Minibinder variants against PqqA binding protein

The target is PqqA binding protein: MNDATAIHAQSRPHLPRGVRLKRDEARGRWTLLAPERIFEVDDTAAAVLGLCDGERDLAGIVAELAARYSAPPAVIEKDVVAMLADLKAKRVLET

The starting binder is: SNDPAADLAGLTPSEQALRREFGDNGQTLPEKLEKLESFYRKEPEKLRDPGLRRVFRQAVRDTISDAREIYPEFIGEEEAERYAEQLEALLRKV

Co-folded model of the target and the binder:
């Protein structure tokens, strides 16, 4: 089950070259802009992606979000891992 | 309501489904145009409903904006404008 989309503890996720997160104020939403592709992302995904700077590992991302949402890190980690795996499969996130 | 969350909450289930169907889910501009035109050809009675028509029209307008503001960088200004013009023609029919 863990294949090319697996997210490892030592991963330092980042947006690939040409992919950027943008607030679309006119439409009141977040968008993830990739070459020739546009993705709408919700506020939770935008918060996660904002921490994907290529310097933080998974634990660092989870710790920041757990503090922000006052939620158990294990719950946050499960959700973050699932989200990052999905974005990696869509080729808009690299680890 | 001006709150995006309240706007979504004010949509009927059918309107929400349509908004999601025409949301930005990684389609290219040609794919988006075909998806919108196909819906217009195949589902005309849904567009008689003012709420669904409003959601569809907004999806077309958003795609026109993308064609003019985002896609020139990817496919060139001339080609992007040709898609925008086709989308404008679609919008005039709805």

All structures and binding outcomes here are computer predictions, not measurements.

1. What happens with isoleucine in place of the binder's Asp24 and glutamate in place of Asp62? The variant comes out behind the start in the prediction. Loop residue Asp24 forms salt bridges with target Arg27 and Arg29, while Asp62, on helix 4, pairs with Arg27. Disturbing these pairs may be the cost, but the variant cannot be placed reliably on the target.

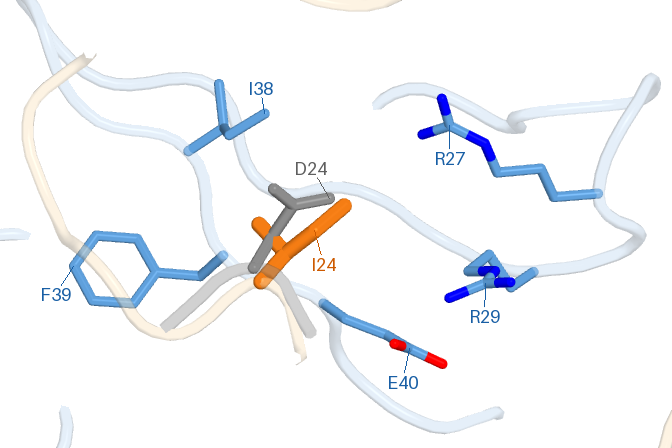
Isoleucine in place of Asp24 near target Arg27 and Arg29, with the old side chain gray, the new one orange and target residues blue. Throughout, dashed lines are the polar contacts of just the one model drawn; only those that persist from model to model count as bonds in the text.

2. How does the binder fare with tyrosine in place of Asp24 and valine in place of Gly26? Predicted binding is greatly reduced, with no dependable structure. The original residues make backbone hydrogen bonds to target Glu40 and Ile38, respectively. Larger side chains may keep the loop from lining up with that strand.

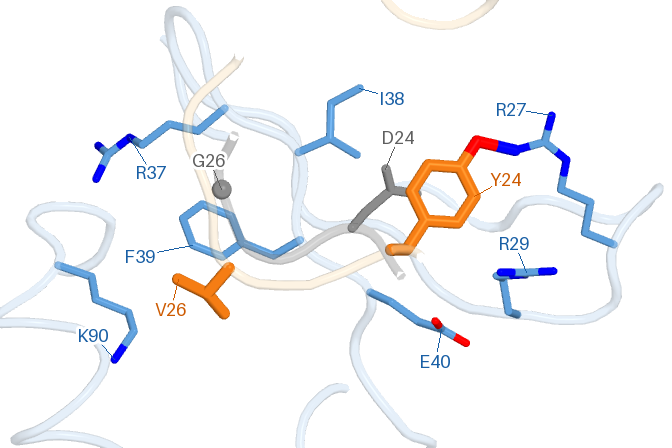
Tyrosine in place of Asp24 and valine in place of Gly26, near target Ile38, Phe39 and Glu40.

3. What about aspartate in place of the binder's Gly26 and valine in place of Phe74? The pair is predicted to impair binding severely. Phe74, on helix 4, rests against target Ala34, Pro35 and Glu36. Valine offers less surface, and aspartate restricts a backbone that glycine leaves flexible. With the new arrangement uncertain, either could be responsible.

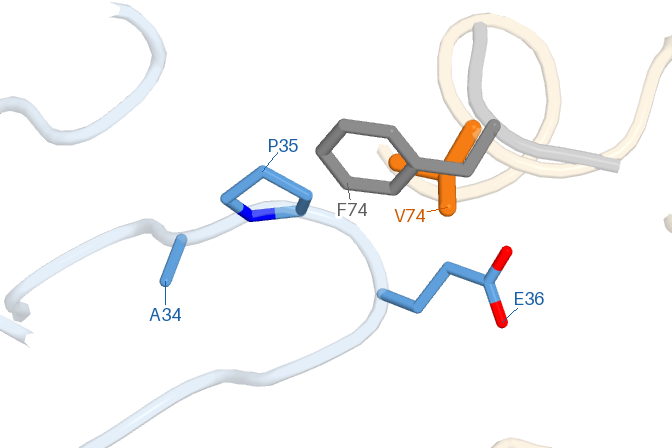
Valine in place of Phe74, overlaid on the earlier pose beside target Ala34, Pro35 and Glu36.

4. What follows from tyrosine in place of the binder's Gly26 and asparagine in place of Phe74? This variant falls far behind in the prediction, and its contacts are unresolved. Tyrosine may crowd the backbone bond to target Ile38, while polar asparagine gives up the ring lying against target Pro35.

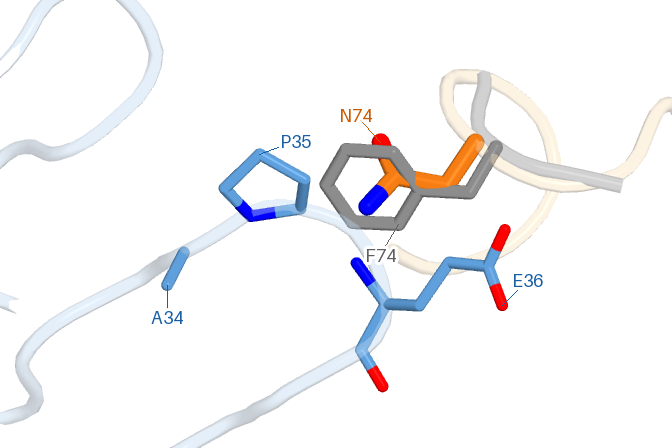
Asparagine in place of Phe74, overlaid on the earlier pose beside target Ala34, Pro35 and Glu36.

5. How does the binder respond to isoleucine in place of Asp24 and phenylalanine in place of Leu29? Predicted binding is sharply reduced, leaving no trustworthy pose. Isoleucine again removes the charge facing target Arg27 and Arg29. Leu29, on helix 2, only grazes target Glu36, so its contacts say little about the larger ring's effect.

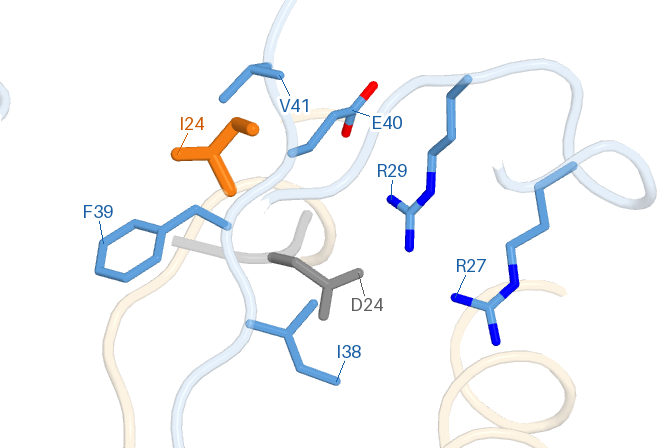
Isoleucine in place of Asp24, overlaid on the earlier pose near target Arg27, Arg29 and Phe39.

6. What if the binder has threonine in place of Arg19 and valine in place of Asp24? It comes out behind in the prediction, with its placement unsettled. Arg19, on helix 1, has no lasting target contact in the start. Suspicion therefore falls on valine, whose branched, nonpolar side chain may suit the loop poorly.

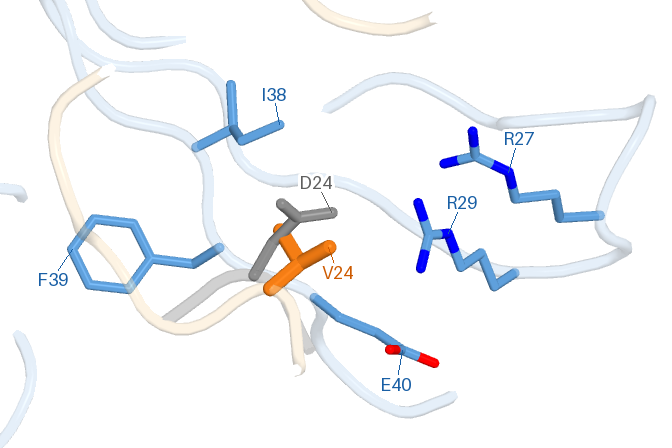
Valine in place of Asp24, near target Arg27, Arg29 and Glu40.

7. What comes of serine in place of the binder's Pro4 and valine in place of Phe74? Predicted binding is about the same, so the start remains the incumbent. Loop position 4 makes no regular contact either way. Val74 settles against target Leu33 and Glu36, and binder Asp66 gains a salt bridge to target Arg29. However, binder Tyr71 leaves target Glu36, and binder Asp24 nears the target's like-charged Glu40. Tolerance of valine here suggests that replacing Gly26 was the main problem in round 3.

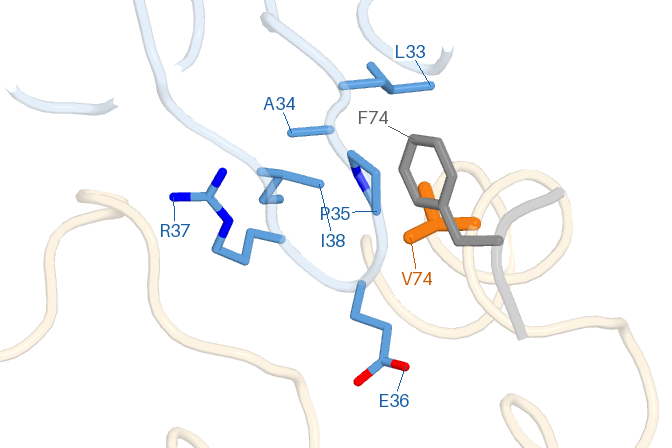
Valine in place of Phe74 near target Leu33 and Glu36, with the old binder overlaid on the new pose.

8. What do alanine in place of the binder's Gly23 and glutamine in place of Gly26 do? They are predicted to impair binding greatly, and no reliable complex emerges. Gly23 only brushes target Glu40, whereas Gly26 bonds to target Ile38. Losing both glycines may prevent the loop from taking the shape that bond requires.

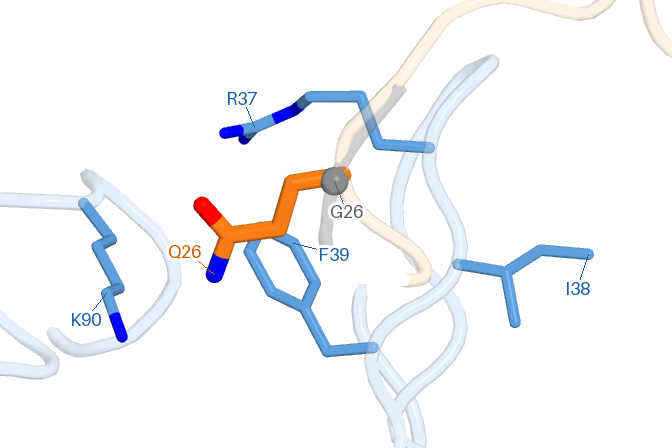
Glutamine in place of Gly26, overlaid on the earlier pose near target Arg37, Ile38 and Phe39.

9. How about aspartate in place of the binder's Glu73 and glycine in place of Phe74? The prediction puts this variant far behind, without a clear pose. Aspartate may be too short to keep Glu73's salt bridge with target Arg20. Glycine removes the ring's packing surface and could also loosen helix 4.

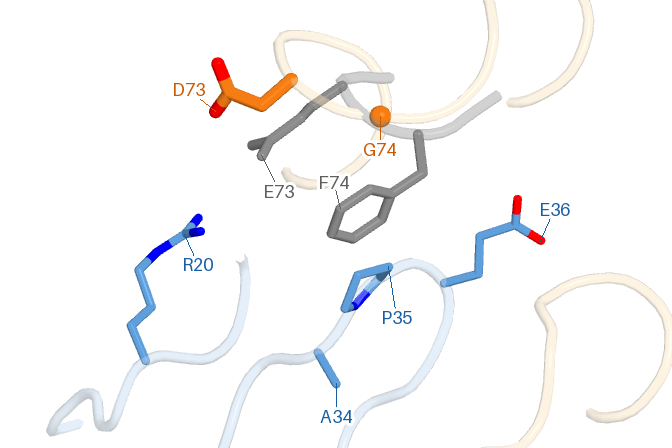
Aspartate in place of Glu73 and glycine in place of Phe74, overlaid on the earlier pose near target Arg20 and Pro35.

10. What happens with asparagine in place of the binder's Asp24 and glutamate in place of Gln27? Predicted binding is greatly improved, and both changes pass into the new incumbent. Asn24 gives up the salt bridges but still lies against target Ile38 and Phe39 and bonds to Glu40's backbone. Binder Asp62 now pairs with target Arg29, and binder Ser65 hydrogen-bonds to target Arg27. Loop residue Glu27, like the glutamine, only skims target Glu36, Arg37 and Ile38. A neutral amide may sit more comfortably near acidic Glu40, but neither change is tested alone.

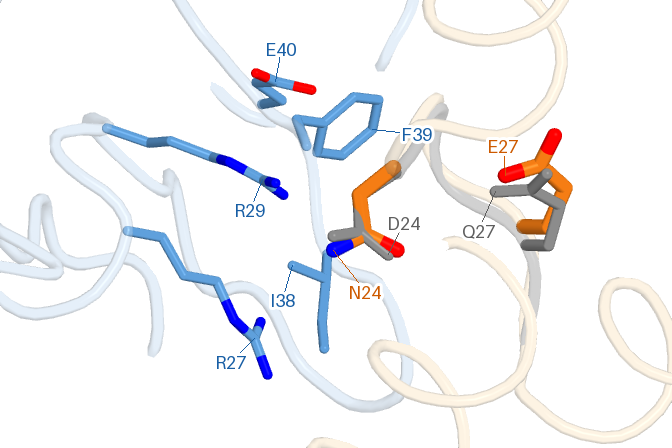
Asparagine in place of Asp24 and glutamate in place of Gln27, with target Arg29, Ile38 and Glu40.

11. What is the effect of valine in place of the binder's Asp3 and tryptophan in place of Phe74? The variant comes out ahead in the prediction and becomes the incumbent, carrying both changes. Trp74 keeps the contacts with target Ala34, Pro35 and Glu36 and extends to Leu33, Arg37 and Ile38. Its broader ring plausibly helps. Loop residue Val3 just reaches target Glu40, so removing an acid there may also contribute.

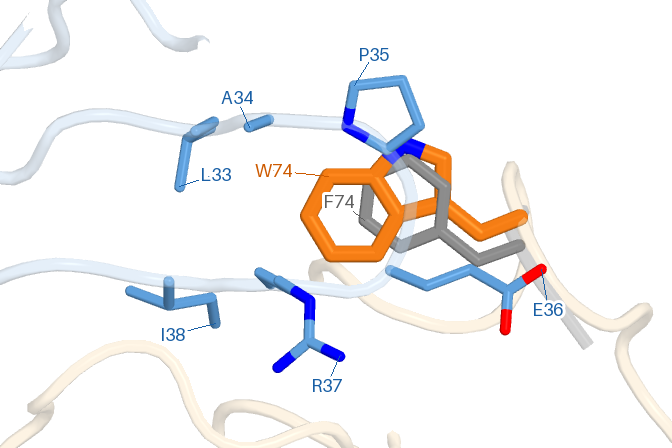
Tryptophan in place of Phe74, beside target Leu33 through Ile38.

12. What if the binder takes aspartate in place of Pro4 and leucine in place of Trp74? Predicted binding is essentially unchanged, and the incumbent stays. Leu74 makes only glancing contacts, and binder Tyr71 loses target Glu36. Asp4 meets target Asp42 and hydrogen-bonds to Asp43's backbone despite their like charges, which may offset the lost packing.

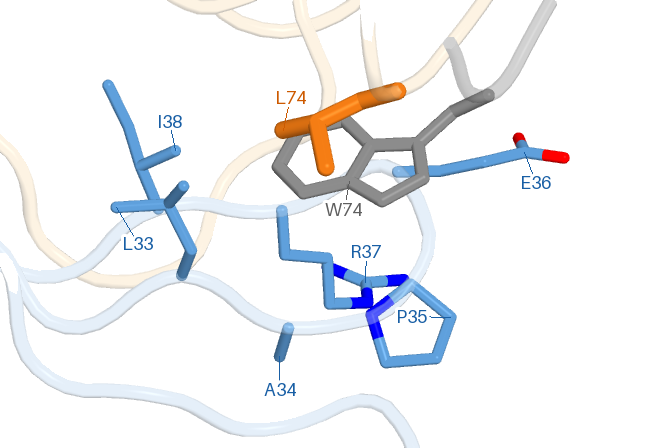
Leucine in place of Trp74, beside target Leu33 through Ile38.

13. How does the binder's loop take aspartate in place of both Asn25 and Glu27? The variant is roughly level in the prediction and is not kept. Asn25 only brushes the target, whereas Asp25 adds a backbone bond to target Ile38 and a salt bridge to Lys90. Binder position 27 stays peripheral. The contacts do not explain the lack of gain.

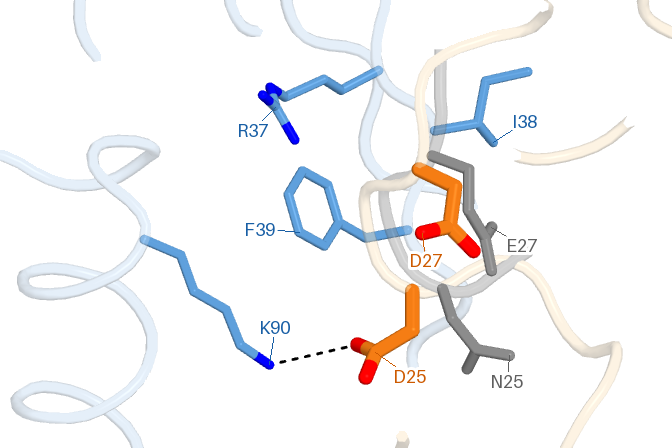
Aspartate in place of Asn25 and Glu27, near target Ile38 and Lys90.

14. What about tryptophan in place of the binder's Thr28 and glutamine in place of Ser65? Together they are predicted to impair binding. Loop residue Thr28 grazes target Glu36 and Arg37, and tryptophan grazes only Glu36. Position 65, on helix 4, touches target Arg27 lightly in both models. These small differences leave the loss unexplained.

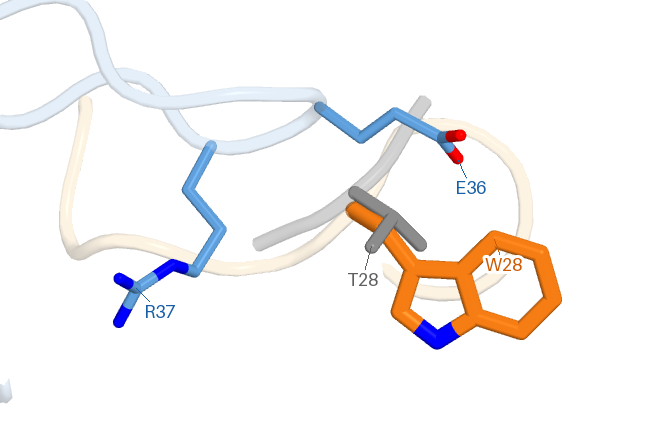
Tryptophan in place of Thr28, near target Glu36 and Arg37.

15. What follows from phenylalanine in place of the binder's Asn24 and asparagine in place of Trp74? Predicted binding is greatly reduced. Phe24 retains the contacts with target Ile38, Phe39 and Glu40, but Asn74 rests only against target Pro35. Losing tryptophan's broad coverage seems the likelier cause, although the changes are not separated.

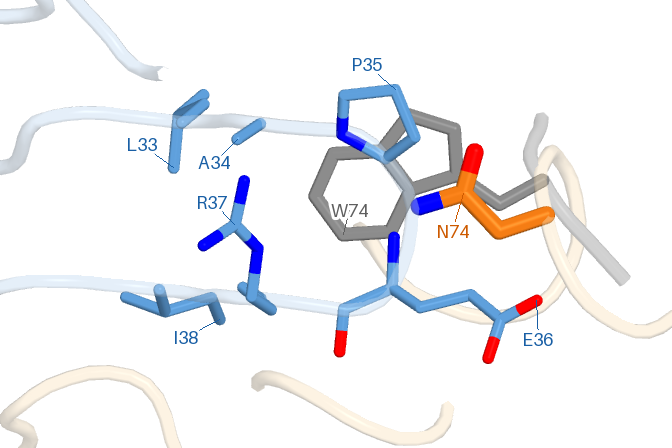
Asparagine in place of Trp74, beside target Leu33 through Ile38.

16. How does the binder fare with lysine in place of Arg19 and tryptophan in place of Tyr71? It comes out far behind in the prediction. The incumbent's Arg19 forms a salt bridge with target Glu40; lysine loses it while staying near the target's positive Arg29. Trp71, on helix 4, meets target Glu36 and Ile38 as tyrosine does. The lost bridge, the bulkier ring or both may be responsible.

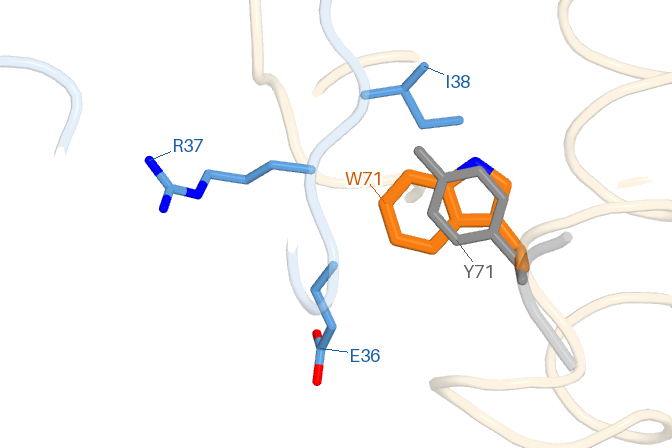
Tryptophan in place of Tyr71, near target Glu36, Arg37 and Ile38.

17. What does methionine in place of both Arg19 and Asp62 do to the binder? Predicted binding is reduced. Met19 has no lasting target contact, and Met62 still leans on target Arg27 but cannot form salt bridges with it or Arg29. The missing charge pairs probably account for the decline.

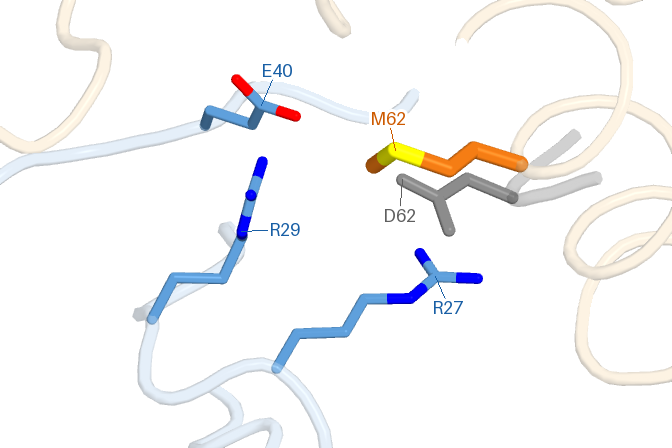
Methionine in place of Asp62, with target Arg27, Arg29 and Glu40.

The best design overall comes from round 11 and is far ahead of the start in the prediction. It carries Val3, Asn24, Glu27 and Trp74: SNVPAADLAGLTPSEQALRREFGNNGETLPEKLEKLESFYRKEPEKLRDPGLRRVFRQAVRDTISDAREIYPEWIGEEEAERYAEQLEALLRKV

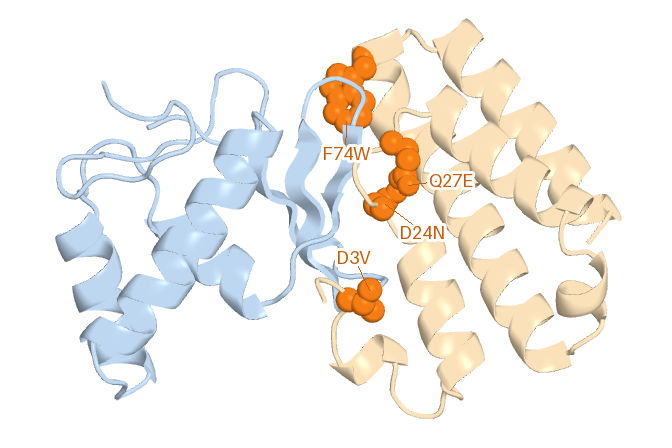
The whole final complex, with the target pale blue, the binder pale orange and side chains that differ from the start as orange spheres.

The predictions favor a binder loop that pairs its backbone with target Ile38 and Glu40, using glycine at position 26 and a small, neutral, polar residue at 24 (asparagine, introduced alongside Glu27). On helix 4, they favor Ile70, Tyr71 and a broad aromatic at 74 covering target Leu33 through Ile38, though smaller hydrophobic residues at 74 hold level when position 4 also changes. Complementary charges surround this patch: binder Asp62 with target Arg27 and Arg29, binder Asp7 with target Arg29, binder Glu73 with target Arg20, and binder Arg19 with target Glu40.

Since all changes come in pairs, individual preferences remain inferences. The predictions weigh against replacing Gly26, putting hydrophobic or aromatic residues at 24, using glycine or asparagine at 74, and giving up the salt bridges at 19 and 62.